The starting design is a nanobody modeled against an H-type lectin domain protein from an unclassified Streptomyces. All structures and binding effects here come from computation rather than experiment.

Target sequence: MSMTQSGKLTMDSSHSTETQGGKTDTFNQVTFPTPFPTGSDVVVQVTVQTFNGPETPGVRLHDVTRTGFKIRFNEILGGGVSADGKHVTETVGWTAYTV

Starting nanobody: QVQLQESGGGLVQAGGSLRLSCTASGRTSSLKLMGWFRQAPGKEREFVATVNSSGDFTDYADSVKGRFTISRDNAKNTVYLQMNSLKPEDTAVYYCAATTDVGYYNEKAYKYWGQGTQVTVSS

Backbone model:
């Protein structure tokens, strides 16, 4: 049986666009209210729930584990706006579940 | 590495106001959120309000929306909770809490806690 948790988080991005795979020192941590059981295979799905900035931010996740995950915004270049990696504060909804 | 000190609790009549303060000291530059939780006798601790480090995000428990306002003064590393229109149900120990996590209402994500300040609202 799949176990599911969900929540909201708030974050901005004040760092340059990250281009190296696996580098997470500019990512934010999210901790699950209840750790999934040891050995769980966890999937996380997210969606930005606010429209505060002038462009749609890309969202990157890494290090999804039974206890949490890492996340940051990564702006998508376009619309006459430079993608400099910065983005104002938004609310992001997330759902995590076992498979 | 981060110490939190609350002040401003006390006894107040229903309909009255109090302002709580929480000052952070130590290695505060990594904090993402500071906020307030409360615990009434015989109940689990519950989320009250939070503010992010830049001050541009706040959120509140539904039970206090419209009555409580959280704010911060970054020059003093201090967060305030202005509590208006107080009710007997608001009687609790109020705890300041801080985190480097971005999940803002998850008690388990908050690493640093004050010792609490008692708020008592009489009828």
């Amino acid at each position: 049986m799949s176990m599911t948790q969900s929540g909201k988080l708030t974050m901005d991005s004040s760092h340059s666009t990250e281009t190296q795979g696996g580098k997470t020192d500019t990512f934010n941590q999210v901790t699950f209210p209840t750790p999934f059981p040891t050995g769980s295979d966890v999937v996380v799905q997210v969606t930005v729930q606010t429209f505060n900035g002038p462009e749609t931010p890309g969202v990157r996740l890494h290090d999804v584990t039974r206890t949490g995950f890492k996340i940051r915004f990564n702006e998508i270049l376009g619309g006459g706006v430079s993608a400099d990696g910065k983005h104002v504060t938004e609310t992001v909804g997330w759902t995590a579940y076992t498979v | 590495q981060v110490q939190l000190q609350e002040s401003g609790g006390g006894l107040v009549q229903a309909g009255g106001s109090l302002r709580l303060s929480c000052t952070a000291s130590g290695r505060t530059s990594s904090l993402k959120l500071m906020g307030w939780f409360r615990q009434a006798p015989g109940k689990e601790r519950e989320f009250v309000a939070t503010v992010n480090s830049s001050g541009d995000f706040t959120d509140y428990a539904d039970s206090v929306k419209g009555r409580f306002t959280i704010s911060r003064d970054n020059a003093k590393n201090t967060v305030y909770l202005q509590m208006n229109s107080l009710k007997p149900e608001d009687t609790a120990v109020y705890y300041c809490a801080a985190t480097t996590d971005v999940g803002y209402y998850n008690e388990k994500a908050y690493k640093y806690w004050g010792q609490g300040t008692q708020v008592t609202v009489s009828s």

Residues are numbered sequentially along each chain, not by an antibody scheme. The nanobody's CDR3 lies along the target strands carrying Lys8 to Thr10 and Asn28 to Thr31, and reaches the loop at Pro33. CDR2 meets target Thr10 and Thr89, while CDR1 touches target Asn28. Each trial alters the parent sequence, meaning the best nanobody so far, and is compared with it.

The first trial is K32T+F57V. In CDR1, Lys32 hydrogen-bonds to target Asn28, and in CDR2, Phe57 rests on target Thr10. Predicted affinity falls far below that of the parent sequence. No reliable pose emerges. Both side chains become shorter and may lose their reach, but their effects cannot be separated.

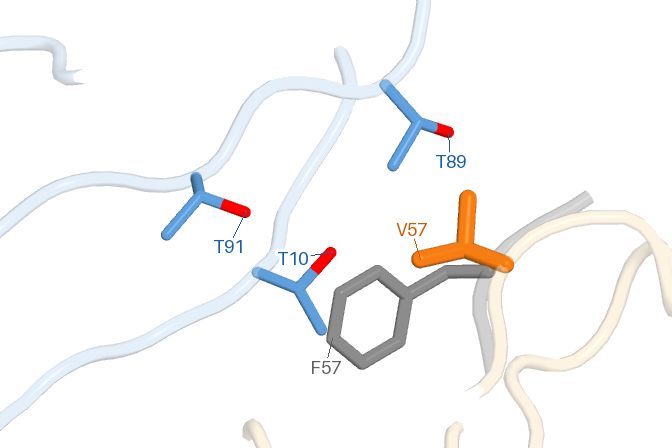
F57V laid onto the parent pose near target Thr10, Thr89 and Thr91, with the old side chain gray, the new one orange and target residues blue. Throughout, dashed lines are the polar contacts of just the one model drawn; the text counts only contacts that most of the models share.

Y104I replaces a CDR3 tyrosine lying against target Lys8, Leu9 and Thr10. When this change is modeled, the complex is stabilized. Ile104 keeps those contacts and adds a backbone-to-backbone hydrogen bond with target Lys8. Isoleucine branches at its beta carbon and favors an extended backbone, which probably helps it pair with the target strand. Y104I joins the parent sequence.

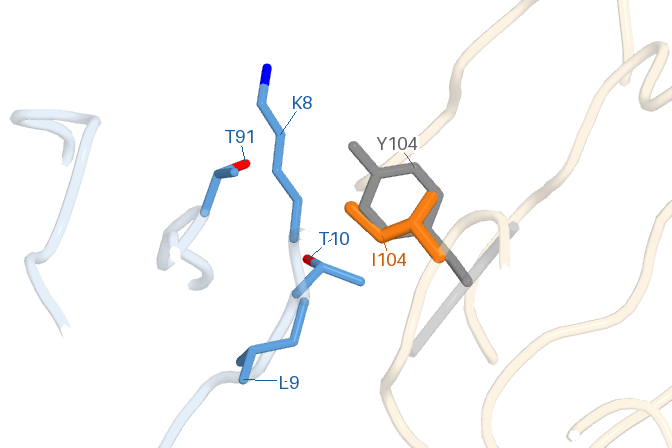
Y104I beside target Lys8, Leu9, Thr10 and Thr91.

F57L exchanges the ring on target Thr10 for an aliphatic side chain. In simulations, the variant binds far less favorably than the parent sequence. Its placement on the target is uncertain. Leucine is also hydrophobic, so the size and flat shape of phenylalanine seem to matter.

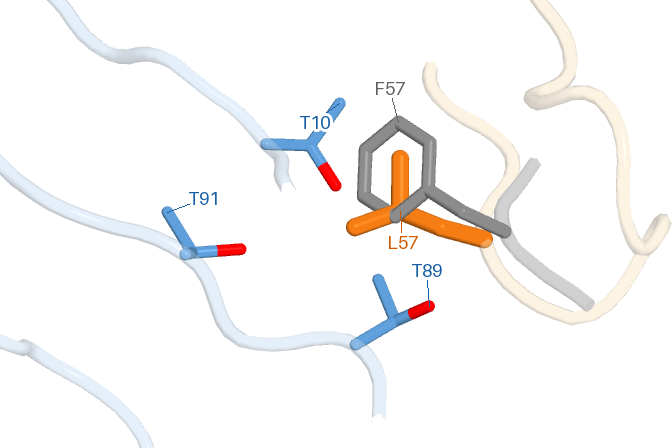
F57L with target Thr10, Thr89 and Thr91.

D101E+G103S alters CDR3, where Asp101 touches target Val30 and hydrogen-bonds to the backbone and side chain of Thr31, while Gly103 grazes target Lys8 and Leu9. For binding, the pair is predicted to be beneficial. Glu101 keeps the hydrogen bonds and also reaches target Gln29, and Ser103 additionally brushes target Val30 and Thr31. Between them, Val102 gains contact with target Met11 but loses its backbone bond to Gln29. The longer acid or a less flexible loop could be responsible. Both changes are carried forward.

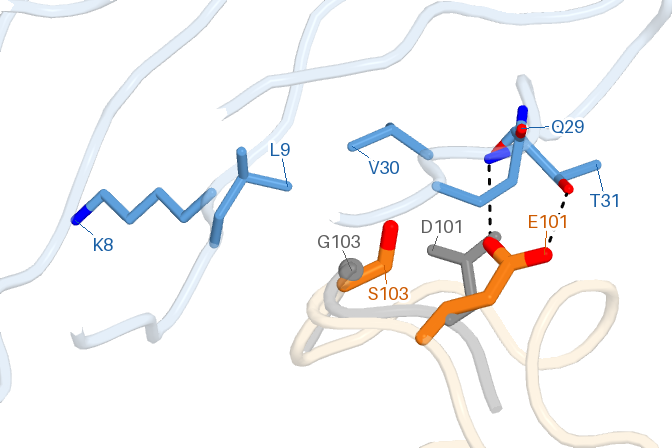
D101E+G103S among target Lys8, Leu9, Gln29, Val30 and Thr31.

S29G+K108R changes Ser29 in CDR1, which has no stable target contact, and Lys108 in CDR3, which leans on target Pro33. Modeled binding resembles that of the parent sequence. Gly29 remains unengaged, while Arg108 trades target Pro33 for Thr31, Pro35 and a hydrogen bond to the Phe32 backbone. The exchange may simply be even, and neither change is kept.

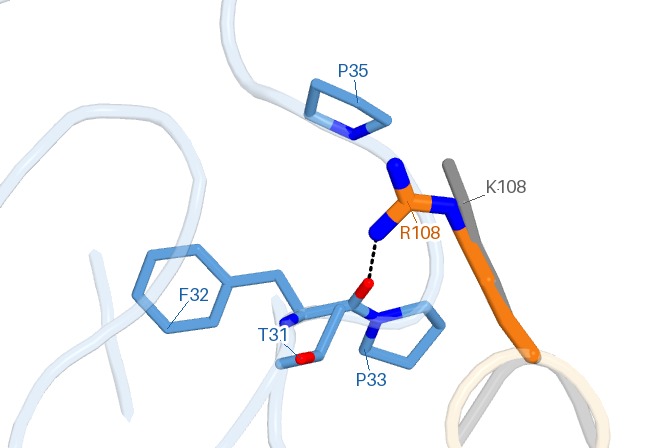
K108R near target Thr31, Phe32, Pro33 and Pro35.

N106F replaces a CDR3 asparagine that hydrogen-bonds to the backbone of target Thr31 and touches Pro33. With this change, the target is expected to find the nanobody a looser partner. The ring meets target Phe32 and Pro33 but cannot supply the hydrogen bond. Glu101 also loses target Val30, and Lys108 loses target Pro33, suggesting that the bulk unsettles its neighbors.

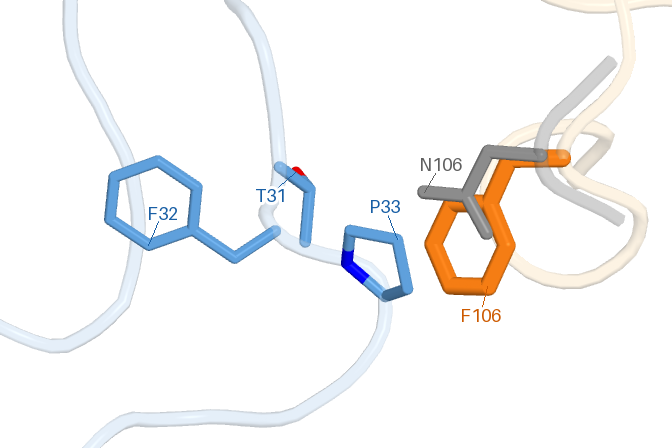
N106F against target Thr31, Phe32 and Pro33.

S54R lengthens a CDR2 residue that has no lasting contact with the target. Computed affinity stands about level with that of the parent sequence. Arg54 forms a salt bridge with target Asp12, while Asp56 and Glu101 gain packing against target Thr89 and Thr31, respectively. The cost of ordering and desolvating a long charged side chain may cancel these gains. Ser54 stays.

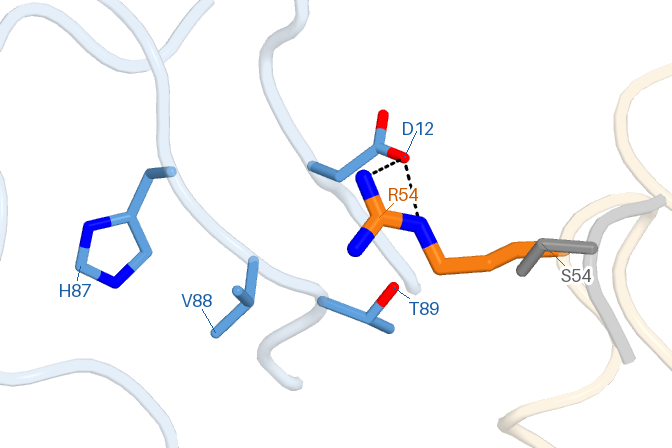
S54R near target Asp12, His87, Val88 and Thr89.

In L33Y+V102Y, the first change is to a CDR1 leucine that sits on target Thr10 in the parent sequence. The second replaces Val102, which nestles against target Leu9, Met11 and Asn28 and pairs its backbone with Thr10. The modeled complex is strongly destabilized. No dependable pose is found, perhaps because one or both rings crowd the interface.

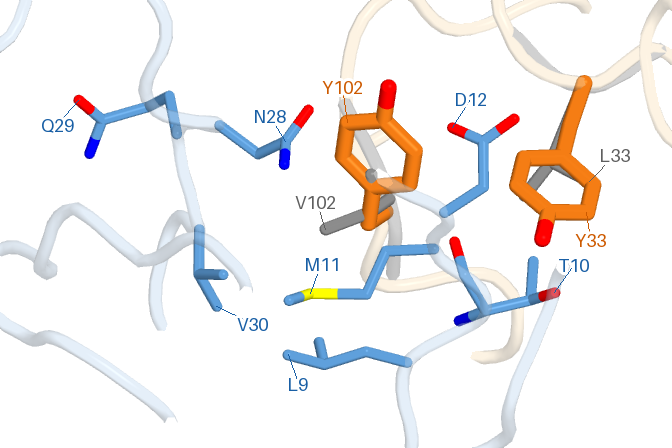
L33Y+V102Y laid onto the parent pose, with target Leu9 to Asp12 and Asn28 to Val30.

L33A trims the same leucine on target Thr10 to a methyl group. In simulations, this variant binds much less favorably than the parent sequence. Ala33 no longer holds contact with the target, and Ile104 loses its backbone bond to target Lys8 and its packing on Lys8 and Leu9. New contacts, from Asn52 to target Thr89 and Glu101 to target Thr31, do not compensate. Leu33 apparently helps seat CDR3.

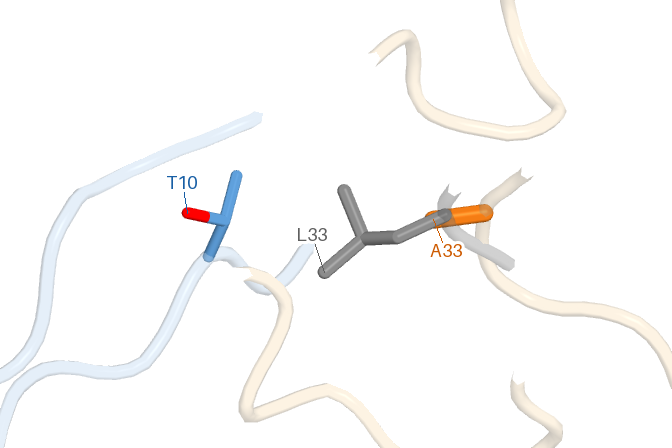
L33A beside target Thr10.

K32R+I104P changes Lys32, now only grazing target Asn28, and Ile104, which lies along target Lys8 to Thr10. The combination is predicted to be detrimental. Arg32 gains a salt bridge to target Asp12 and a hydrogen bond to Asn28, but Pro104 loses both the backbone bond and the packing with target Lys8. Proline has no amide hydrogen and suits strand pairing poorly, making it the likelier cause, though it is not tested alone.

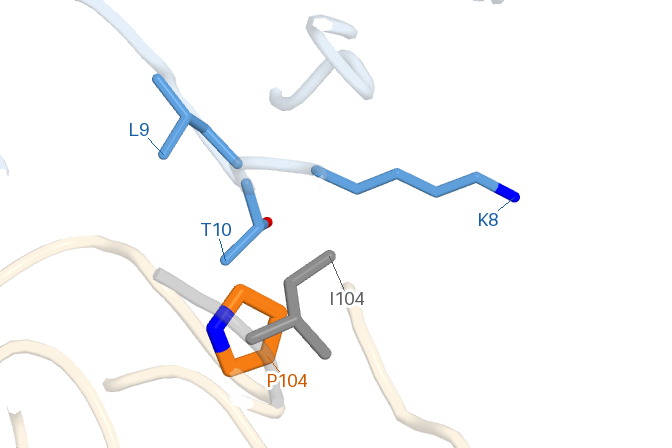
I104P alongside target Lys8, Leu9 and Thr10.

N52Y+F57H alters CDR2, where Asn52 lightly touches target Thr10 and Thr89, and Phe57 covers target Thr10. Predicted binding trails that of the parent sequence by a wide margin. Tyr52 spreads over target Thr10, Met11, Asp12 and Thr89, hydrogen-bonding to Asp12. His57 touches target Thr10 and Thr89 and hydrogen-bonds to Thr91. These added contacts do not explain the loss, though replacing the nonpolar ring may contribute.

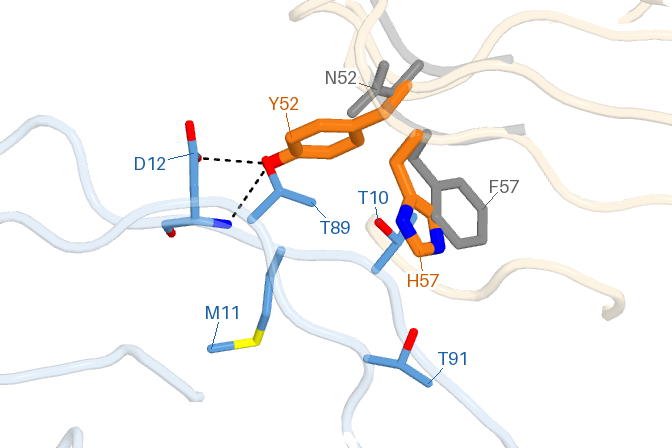
N52Y+F57H with target Thr10, Met11, Asp12, Thr89 and Thr91.

S103T adds a methyl group to the serine that brushes target Lys8, Leu9, Val30 and Thr31. The target is expected to hold this variant more loosely. Thr103 retains only faint contact with target Lys8 and Leu9. Such light contacts explain little, but space between the strands may be limited.

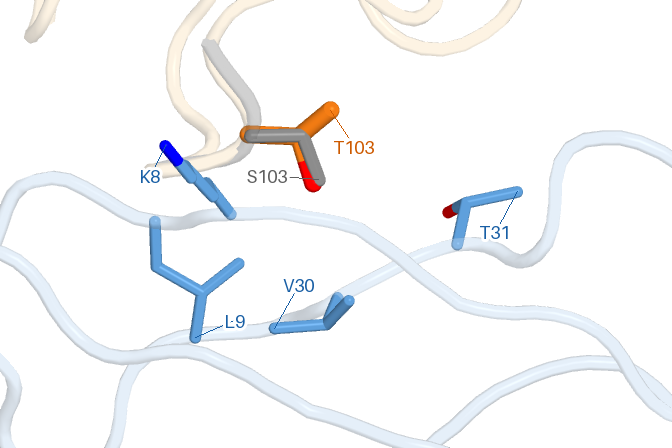
S103T between target Lys8, Leu9, Val30 and Thr31.

L33S+K108I replaces the leucine on target Thr10 and the lysine on target Pro33. Computed affinity stands far below that of the parent sequence. Ile108 still touches target Pro33, but Ser33 disengages, and Ile104 loses its hold on target Lys8 and Leu9. Asn52 and Phe57 gain contact with target Thr89, and Glu101 with target Thr31. The resemblance to L33A points to position 33 as the probable cause.

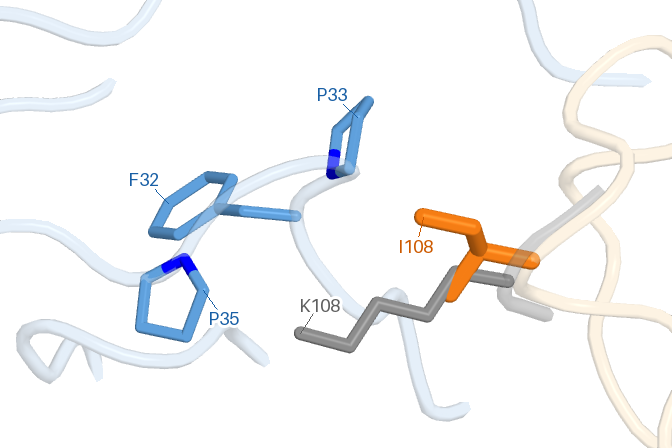
K108I near target Phe32, Pro33 and Pro35.

K32N shortens and neutralizes the lysine that skims target Asn28. When it is modeled, the complex is destabilized. Asn32 only grazes target Thr10. The contacts give no clear reason, although the lost positive charge near target Asp12 might matter.

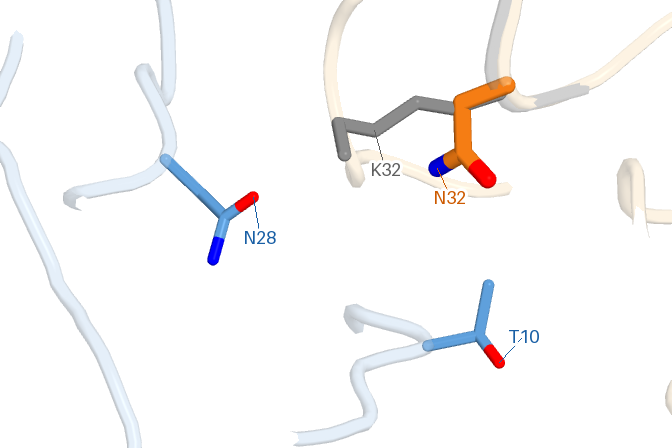
K32N with target Thr10 and Asn28.

V102A+S103Y shrinks the valine against target Leu9, Met11 and Asn28 and enlarges the serine lying lightly between the strands. In simulations, the variant binds far less favorably than the parent sequence. It settles into no trustworthy pose. Lost packing at 102, crowding at 103, or both could account for this.

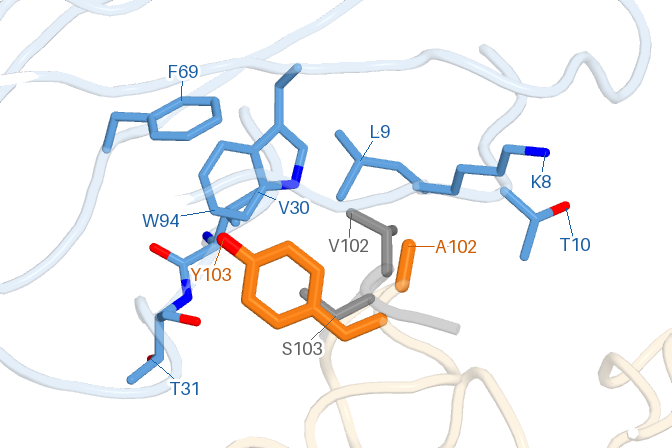
V102A+S103Y laid onto the parent pose near target Lys8 to Thr10, Val30, Thr31, Phe69 and Trp94.

L33W+V102A combines the same valine truncation with a large ring in place of the leucine on target Thr10. The pair is predicted to be highly detrimental. The nanobody cannot be placed with confidence, and added bulk at one position evidently does not make up for its removal at the other.

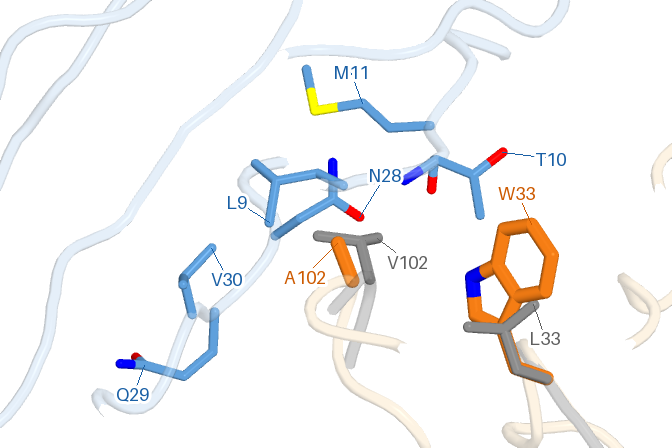
L33W+V102A laid onto the parent pose, with target Leu9 to Met11 and Asn28 to Val30.

L33F+F57N changes both of the CDR1 and CDR2 side chains resting on target Thr10. Modeled binding lags far behind that of the parent sequence. The pose is unresolved, suggesting that a ring at 33 cannot stand in for the one at 57.

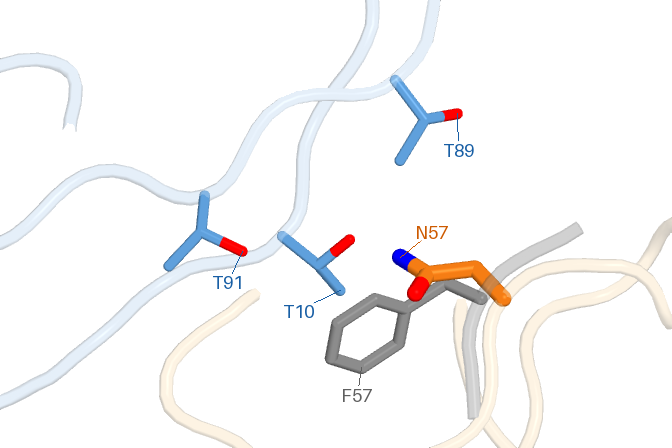
F57N laid onto the parent pose near target Thr10, Thr89 and Thr91.

F57N+I104V replaces the ring on target Thr10 and shortens the isoleucine along target Lys8 to Thr10. The target is expected to find this a much looser partner. No convincing arrangement appears. Valine preserves beta branching, so the loss of Phe57 is the stronger suspect, in line with F57L.

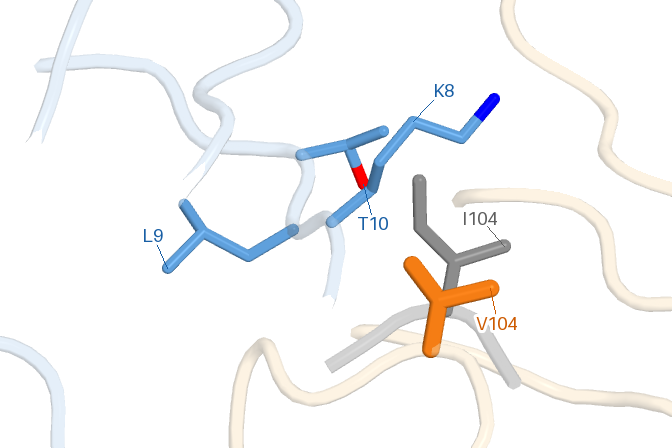
I104V beside target Lys8, Leu9 and Thr10.

F57M+S103N changes the phenylalanine on target Thr10 and the serine skimming both target strands. Predicted affinity drops far below that of the parent sequence. Met57 still touches target Thr10, and Val102 gains packing there. Asn103 meets target Val30 and hydrogen-bonds to the Thr31 backbone. The contacts do not account for the drop, but F57L and S103T suggest that either change could be costly.

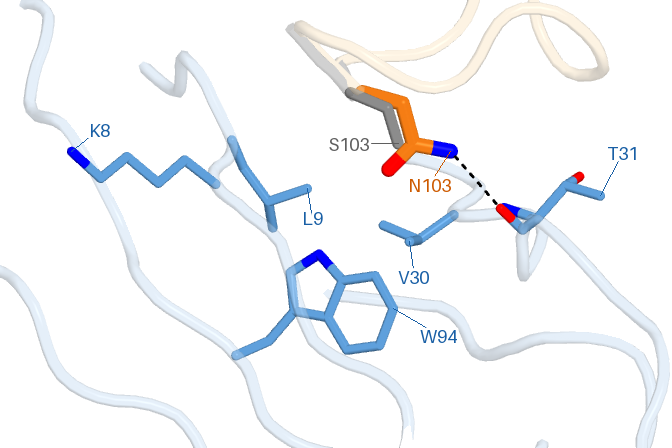
S103N among target Lys8, Leu9, Val30, Thr31 and Trp94.

The best design overall carries D101E+G103S+Y104I. It is predicted to bind far better than the starting nanobody, with moderate confidence in the modeled interface.

Final nanobody: QVQLQESGGGLVQAGGSLRLSCTASGRTSSLKLMGWFRQAPGKEREFVATVNSSGDFTDYADSVKGRFTISRDNAKNTVYLQMNSLKPEDTAVYYCAATTEVSIYNEKAYKYWGQGTQVTVSS

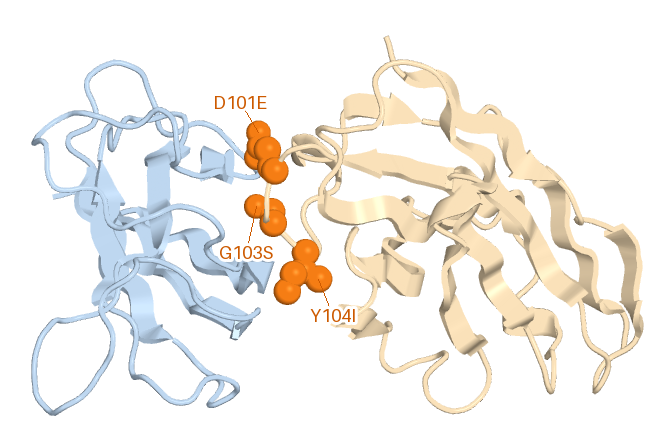
The final complex, with the target pale blue, the nanobody pale orange and the changed side chains as orange spheres.

The predictions favor a CDR3 that pairs its backbone with target Lys8 and Thr10, using branched aliphatic residues such as Val102 and Ile104, with a small residue like Ser103 between them. Target Thr31 suits polar partners, supplied by Glu101 and Asn106. Around target Thr10, the models prefer the mid-sized hydrophobic Leu33 and the nonpolar ring of Phe57. Asp56 hydrogen-bonds to target Thr89 and Tyr105 rests on target Lys8, though neither is varied.

They disfavor shrinking Leu33, replacing Phe57, enlarging Ser103, a ring at 106, asparagine at 32 and probably proline at 104. Rings at 33 and replacements of Val102 also fare poorly, but are seen only in combinations. Nanobody positions 29, 54 and 108 appear more tolerant, and extra contacts at the rim bring no predicted gain.